# A minibinder for a bacterial DUF2441 protein

The target is a bacterial DUF2441 domain-containing protein.

Target sequence: MPNKYFFACSYPLEVGSVILPGNWGRIVGMYNTNGFGNPWIQYREDVFERVRRDEYPNLPSRLQSIFLCDSIENLREFLRVTNRAFDLTYEVSLVDPAEPVHRGCLSLLDFESKEGIDNFTRKAGLYWSGIGITRPEIVTTSRVRIDARI

Starting binder sequence: SKIEEIIKKISKLFKIETPDVKDFNLKERFELADELSNFANRAILQIEALKAGNGFVSESEIKYLENAKKARKEAKELFKVLRSQ

This is the structural model for those sequences.
């Protein structure tokens, strides 16, 4: 198991602090109540969670997880592709080694202009199976400790 | 310029290095404005979600949230100025 992961966010974190998983699930929930965000993101997340629950129940729920990169190169690529040049970046470690960890492919989450809704069920299956990872992300229900700012 | 002033205000609110936009064309300036707006929106959502989950946030997180909301307002003004070009 790697000892070192990488995390990007838009607000400052203190070294030594511990970050709880699950904030993404709360953010997705806020998309509908505030009129902010893309409701297709909530739909996508619902499909991915349904497929996980039905076919991969031991893997971590994206809605209950924190998202990390397993290398600085993957972190840099993530920032570049998503236009996040101002994000604060950190070296981090997992606090709870018994919690599940999944390595999934971020590119399977992308919206394509001609895709129908049914395509997300197929993409979710690929995501949870771990096949064809071109843009890796780490999903875990572990707490995360901030080890250093980078 | 008015554009540079607004970008500087946003940069100070987030305590980041002010981007040098001297050689940016209009498309690049719109892309930067979009990036700054999205950064502010993400900061707001992340802290609001943290508060919803924990029931509180620290005083420094409250101040950063206030700054992120001000930055979002400045980003809206930046888009208004850019659209008038």
């Amino acid at each position: 198991m790697p000892n070192k992961y990488f995390f990007a966010c838009s607000y400052p974190l203190e070294v030594g602090s511990v970050i709880l998983p699950g904030n993404w699930g709360r953010i997705v929930g806020m998309y509908n109540t505030n009129g902010f965000g893309n409701p297709w993101i909530q739909y996508r997340e619902d499909v991915f969670e349904r497929v996980r629950r039905d076919e991969y129940p031991n893997l971590p729920s994206r809605l209950q997880s924190i998202f990390l990169c397993d290398s600085i190169e993957n972190l840099r690529e993530f920032l570049r592709v998503t236009n996040r040049a101002f994000d604060l970046t950190y070296e981090v470690s997992l606090v709870d080694p018994a919690e599940p960890v999944h390595r999934g492919c971020l590119s399977l989450l992308d919206f394509e202009s001609k895709e129908g809704i049914d395509n997300f069920t197929r993409k979710a299956g690929l995501y949870w199976s771990g096949i064809g990872i071109t843009r890796p992300e780490i999903v875990t229900t572990s707490r995360v400790r901030i080890d250093a700012r980078i | 310029s008015k554009i540079e002033e607004i970008i500087k205000k946003i940069s100070k609110l987030f305590k980041i290095e002010t981007p040098d936009v001297k050689d940016f064309n209009l498309k690049e300036r719109f892309e930067l404005a979009d990036e700054l707006s999205n950064f502010a929106n993400r900061a707001i959502l992340q802290i609001e979600a943290l508060k919803a989950g924990n029931g509180f946030v620290s005083e420094s997180e409250i101040k950063y949230l206030e700054n992120a909301k001000k930055a979002r307002k400045e980003a809206k003004e930046l888009f208004k100025v850019l659209r008038s070009q």

All structures and effects on binding described here come from computational prediction, not laboratory measurement.

## Around the target's Tyr11, Met30 and Phe36

Round 1 mutates tyrosine 64 to valine, in the binder's third helix, and the prediction is weaker binding. Tyr64 lies against the target's Tyr11 and Pro12 and hydrogen bonds to the backbone of Ser10. Valine keeps the nonpolar contacts but has no hydroxyl to make the bond, and the binder's Gln46 also loses its bond to that backbone. Polar attachment to this loop seems to matter, and Tyr64 stays.

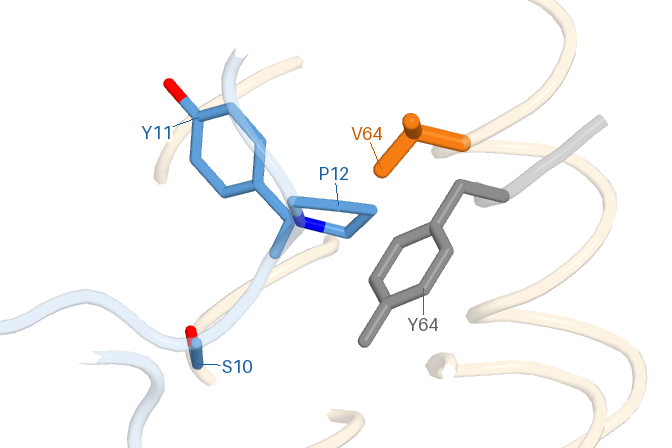
Tyrosine 64 to valine beside the target's Ser10, Tyr11 and Pro12, with the old side chain gray, the new one orange and target residues blue. Dashes in these pictures mark polar contacts in a single prediction; the text goes by what most predictions agree on, which may be fewer bonds.

Round 2 combines arginine 29 to glutamate with asparagine 41 to histidine, both in the second helix. With the pair in place, predicted affinity is about unchanged. Neither residue at position 29 makes steady contact with the target. The histidine ring reaches the target's Phe36, where Asn41 has no lasting contact, but the pair brings no net benefit and is dropped.

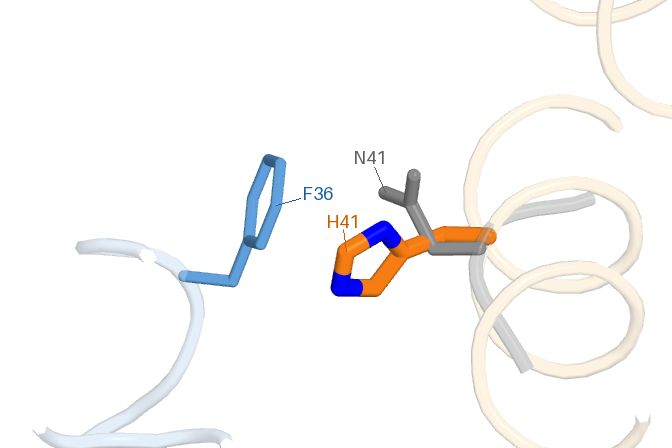
Asparagine 41 to histidine beside the target's Phe36.

Round 3 changes isoleucine 47 to tyrosine, a variant expected to bind far less tightly than the running best. Both side chains rest against the target's Tyr11 from the second helix, but the binder's Gln46 now loses a backbone hydrogen bond with the target's Asn23. The larger ring may disturb how the helix sits.

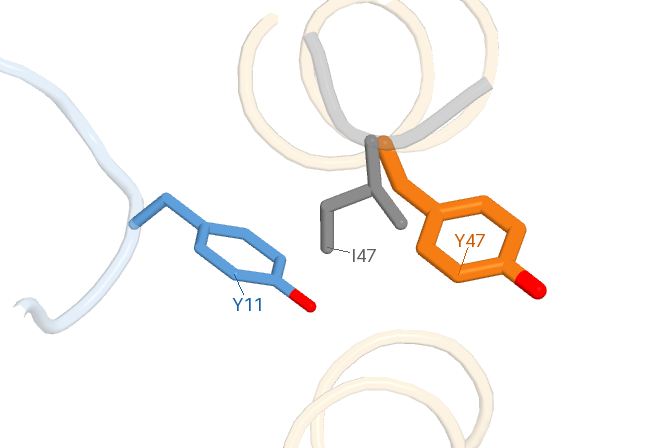
Isoleucine 47 to tyrosine beside the target's Tyr11.

In round 4, leucine 45 to asparagine leaves modelled binding much as it was. Leu45, in the second helix, covers a hydrophobic patch formed by the target's Ile27, Met30 and Phe36, while the polar asparagine reaches only Ile27. Giving up this coverage costs surprisingly little, so the patch may be secondary. The running best keeps leucine.

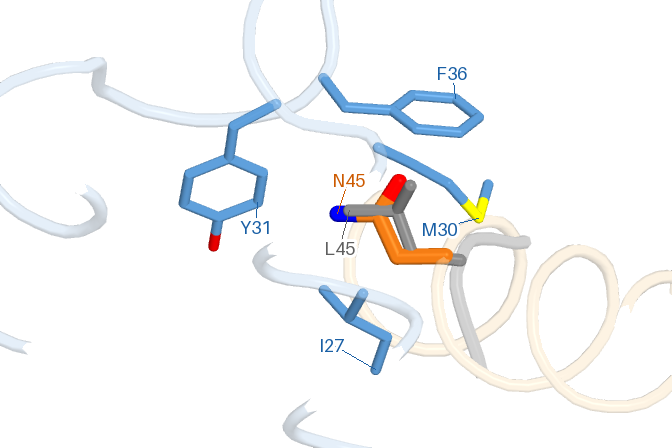
Leucine 45 to asparagine near the target's Ile27, Met30, Tyr31 and Phe36.

Round 5 tries isoleucine 47 to valine, and predicted affinity falls sharply. Valine is one carbon shorter and only grazes the target's Tyr11, although the binder's Tyr64 gains contact with Ser10. Since both a larger and a smaller residue fare badly, the space beside Tyr11 probably demands a close fit, which isoleucine supplies.

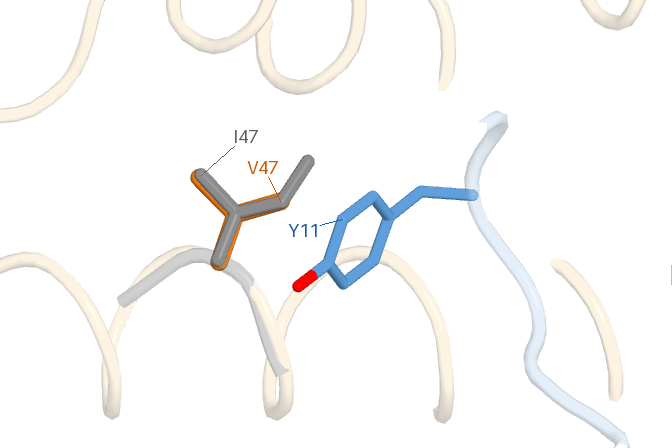
Isoleucine 47 to valine beside the target's Tyr11.

Round 6 mutates glutamate 48 to isoleucine, which should bind about as well as the running best. Either residue leans on the target's Met30 from the second helix, so a hydrophobic partner for methionine offers no evident advantage. Nearby, the binder's Arg42 gains a hydrogen bond to the target's Ser10, while Ala43 and Gln46 lose bonds to it. Glu48 remains.

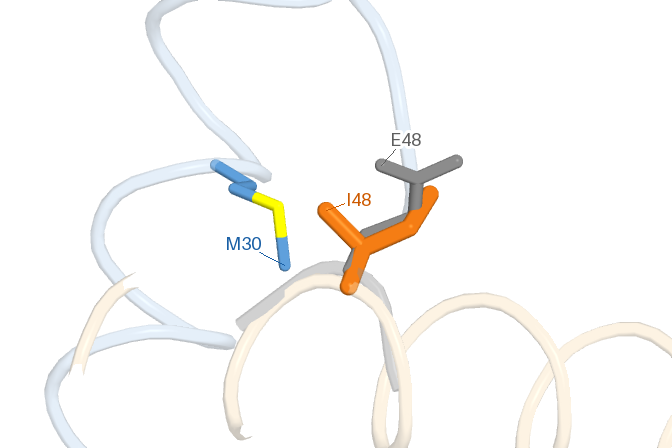
Glutamate 48 to isoleucine beside the target's Met30.

## Near the target's Arg26 and Tyr11

In round 7, glycine 53 to glutamate makes the binder much weaker in the prediction. Gly53, late in the second helix, just brushes the target's Arg26. Glutamate presses against that arginine and forms a salt bridge, but the binder's Leu50 loses its backbone hydrogen bond with the target's Asn23. An attractive charge pair apparently cannot pay for adding bulk where the two proteins approach closely.

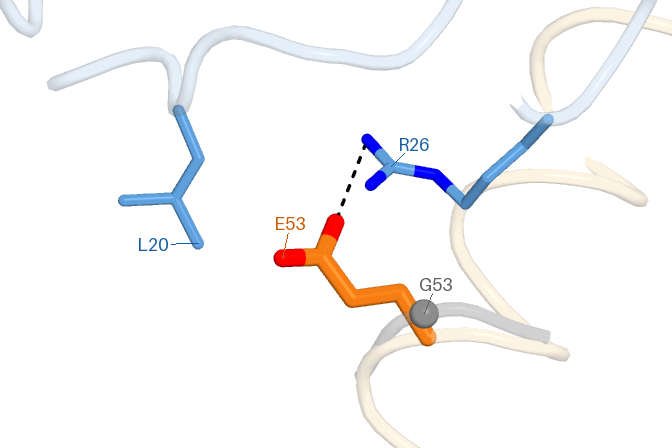
Glycine 53 to glutamate near the target's Leu20 and Arg26.

Round 8 changes glutamate 61 to glutamine in the third helix, and predicted affinity rises. Both residues make only glancing contact with the target's Tyr11. The hydrogen bonds at the target's Ser10 shift as they do in round 6, where there is no gain, so the contacts do not explain this result. Removing a negative charge near the target's Glu14 loop might help, but that is conjecture. Gln61 enters the running best.

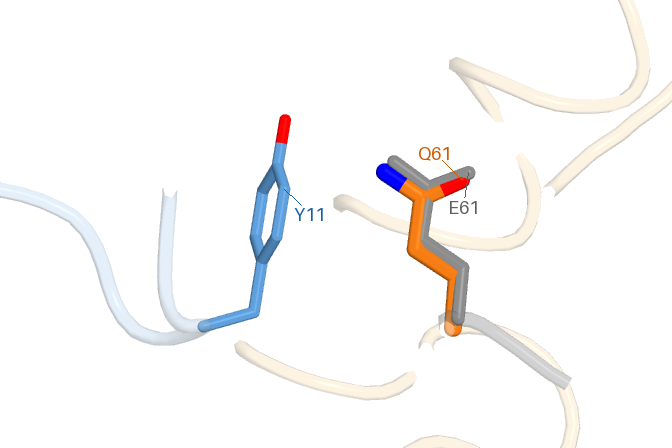
Glutamate 61 to glutamine beside the target's Tyr11.

## Between the target's Ser10 and Phe86 loops

Round 9 mutates phenylalanine 39 to methionine, which is expected to bind less tightly than the running best. From the second helix, Phe39 spans the target's Ser10, Phe86 and Leu88, whereas methionine holds only Phe86. The binder's Tyr64 loses its bond to the Ser10 backbone, although Gln46 and Gln61 gain contacts with Ser10 and Tyr11 respectively. A flat ring may bridge the two loops better than a flexible chain, and Phe39 is retained.

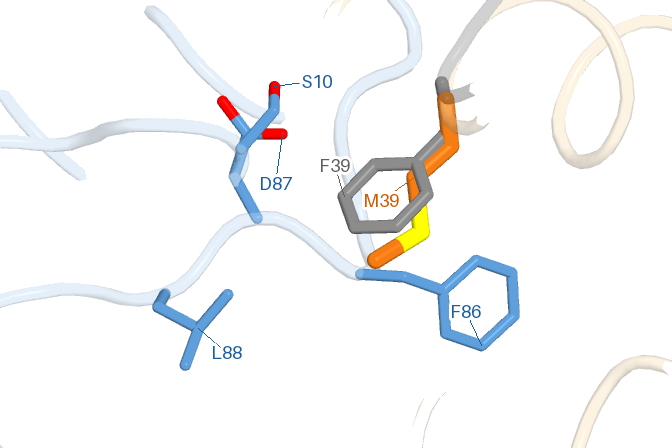
Phenylalanine 39 to methionine among the target's Ser10, Phe86, Asp87 and Leu88.

In round 10, arginine 42 to tyrosine greatly weakens computed binding. Arg42, also in the second helix, hydrogen bonds to the target's Ser10 and forms a salt bridge with Asp87, while lying against the like-charged Arg84. Tyrosine keeps only the Arg84 contact. The binder's Glu35 and Tyr64 also lose their bonds to the backbone of the target's Ala85 and Ser10. Arginine's links to both loops appear to outweigh any repulsion from Arg84.

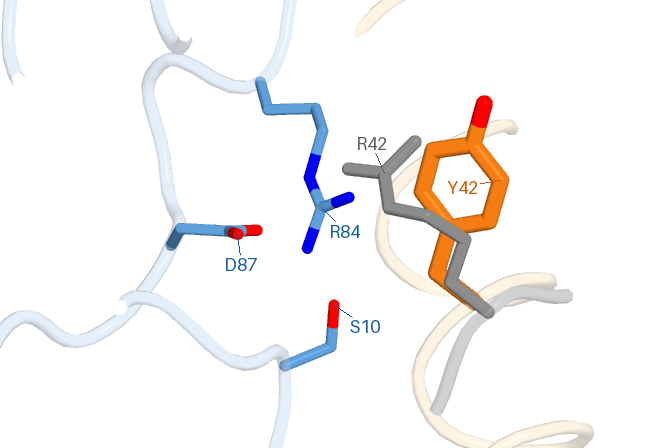
Arginine 42 to tyrosine among the target's Ser10, Arg84 and Asp87.

Round 11 tries arginine 42 to glutamate, and predicted affinity is again far lower. An acid might seem a good partner for the target's Arg84, yet it forms no salt bridge and merely touches Ser10. The Asp87 pairing is gone, and the binder's Glu35 lets go of the target's Ala85 and Phe86. A new bond from the binder's Gln61 to the target's Pro12 backbone does not compensate. Both replacements suggest that this site needs arginine's reach and positive charge.

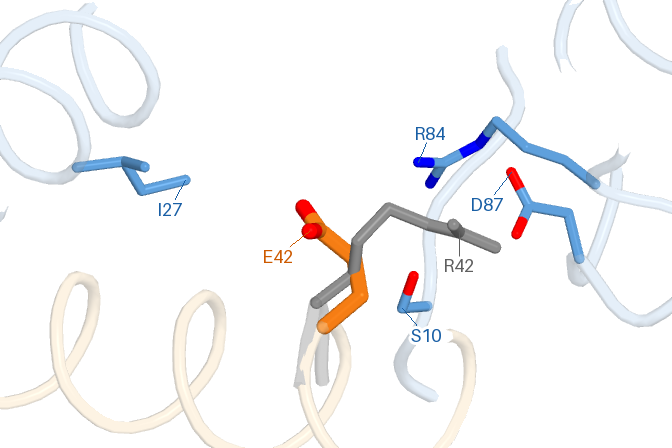
Arginine 42 to glutamate near the target's Ser10, Ile27, Arg84 and Asp87.

## Along the target's Asn23 helix

Round 12 changes alanine 49 to leucine, a variant that should bind far more weakly than the running best. Ala49, in the second helix, sits against the target's Arg26 and shares a backbone hydrogen bond with it. Leucine instead meets Ile27 and Met30. These are chemically suitable partners, but the Arg26 bond disappears, along with the backbone bonds from the binder's Gln46 and Leu50 to the target's Asn23 and Tyr64's bond to the Ser10 backbone. The larger side chain probably wedges the helices apart, so alanine stays.

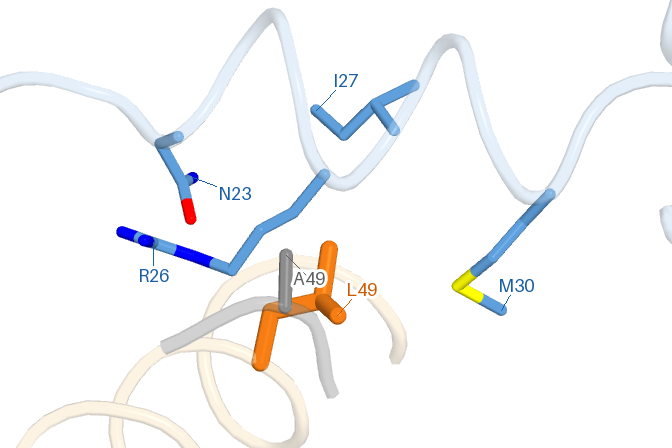
Alanine 49 to leucine near the target's Asn23, Arg26, Ile27 and Met30.

In round 13, glycine 53 to isoleucine is predicted to weaken binding severely. Isoleucine touches the target's Asn23 and Arg26 where glycine hardly makes contact, and the binder's Ala52 also reaches Arg26. However, the binder's Ala49 loses its backbone bond with Arg26. Charged and hydrophobic replacements each cost a neighbouring backbone bond, which points to size as their shared problem.

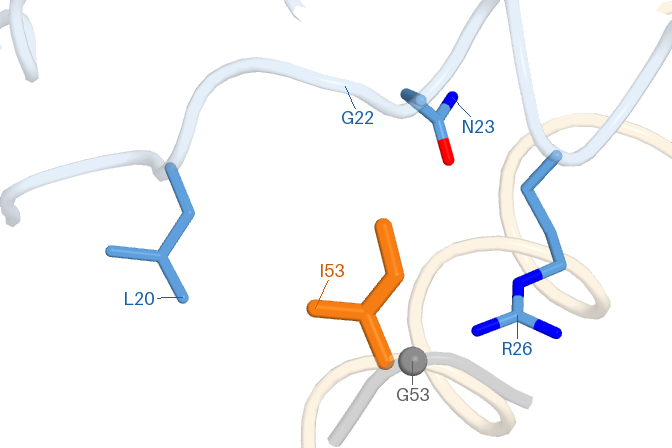
Glycine 53 to isoleucine near the target's Leu20, Gly22, Asn23 and Arg26.

## From the target's Asn83 loop to Ser10 and Asn23

Round 14 pairs glutamate 35 to glutamine with leucine 50 to alanine, both in the second helix, and predicted affinity is higher. Glu35 touches the target's Asn83 and Phe86 and bonds to the Ala85 backbone. Glutamine, whose amide can donate as well as accept hydrogen bonds, instead bonds to Asn83 and stays against it. Ala50 gives up leucine's contact with the target's Tyr11 but keeps the backbone bond with Asn23, and may ease crowding there. The binder's Gln46 also reaches the target's Cys9. Neither mutation is tested alone, so the credit cannot be divided, and both are carried forward.

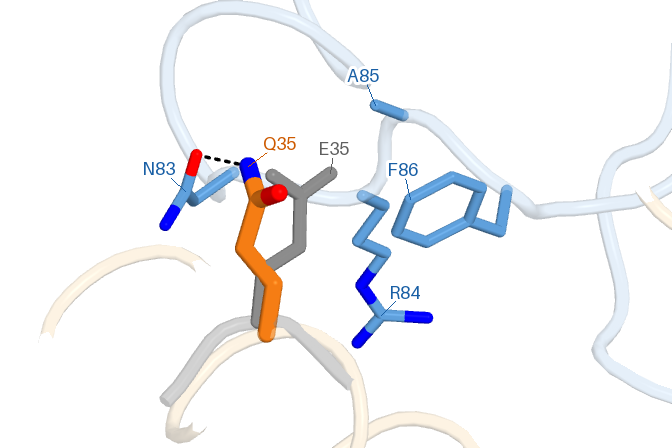
Glutamate 35 to glutamine beside the target's Asn83, Arg84, Ala85 and Phe86.

Round 15 mutates phenylalanine 39 to histidine, which is expected to bind more tightly than the running best. Histidine loses the target's Leu88 but, unlike methionine, still touches both Ser10 and Phe86, and it adds a hydrogen bond to the Ser10 backbone. The binder's Tyr64 gives up its own bond to that backbone, while Gln46 regains one to Ser10. A ring that spans the loops and also carries a polar nitrogen seems well suited here, and His39 joins the running best.

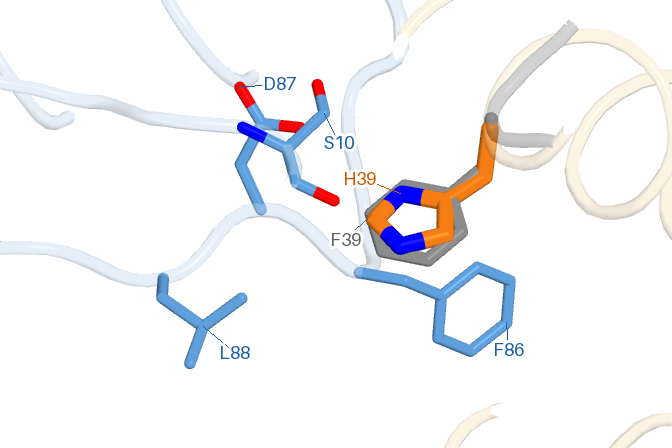
Phenylalanine 39 to histidine among the target's Ser10, Phe86, Asp87 and Leu88.

In round 16, glutamine 35 to valine makes no real difference to modelled binding. In the running best, Gln35 bonds to the target's Asn83 and also touches Phe86. Valine keeps only the Phe86 contact, and the binder's Gln46 loses a bond to the target's Ser10. The Asn83 bond therefore looks dispensable, which cautions against crediting it for the gain in round 14. Gln35 is kept.

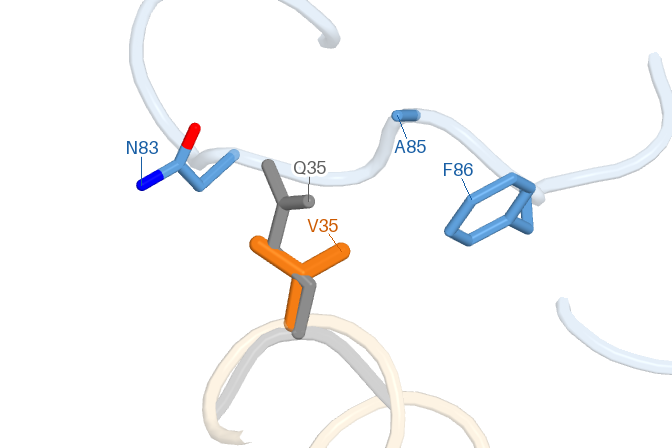
Glutamine 35 to valine beside the target's Asn83, Ala85 and Phe86.

## The whole interface

The best design overall carries glutamate 35 to glutamine, phenylalanine 39 to histidine, leucine 50 to alanine and glutamate 61 to glutamine. It is predicted to bind far better than the starting design, and its interface is modelled with confidence.

Final binder sequence: SKIEEIIKKISKLFKIETPDVKDFNLKERFELADQLSNHANRAILQIEAAKAGNGFVSESQIKYLENAKKARKEAKELFKVLRSQ

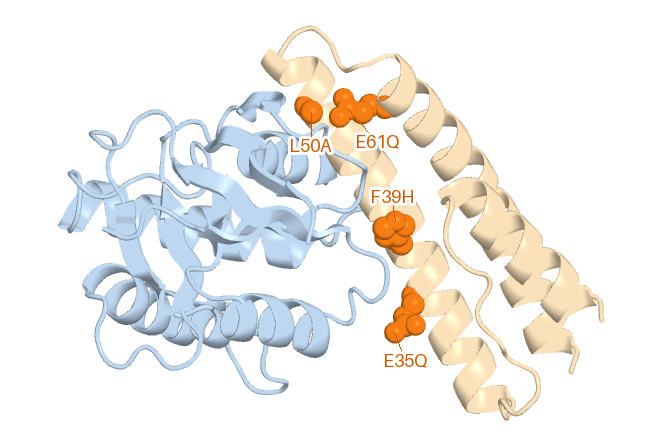
The final complex, with the target pale blue, the binder pale orange and the side chains that differ from the start as orange spheres.

The predictions favor a binder whose second helix links the target's Ser10 and Phe86 loops. That means a ring at binder position 39, preferably histidine, and arginine at 42 to reach the target's Ser10 and Asp87. Binder Ile47 and Tyr64 are favored against the target's Tyr11, with neutral glutamine at 61. Binder Gln46 bonds to the target's Ser10 and Asn23, and Ile16, Leu32 and Leu36 surround its Phe86, though none of these binder positions is varied.

Along the target's Asn23 and Arg26, the predictions favor small binder residues that preserve backbone hydrogen bonds: Ala49, Gly53 and possibly Ala50. Binder positions 35, 45 and 48 tolerate the changes tried. The moves to avoid are adding bulk at 49 or 53, resizing Ile47, replacing Arg42, and losing the ring at 39 or 64, even when the new side chain offers an appealing contact of its own.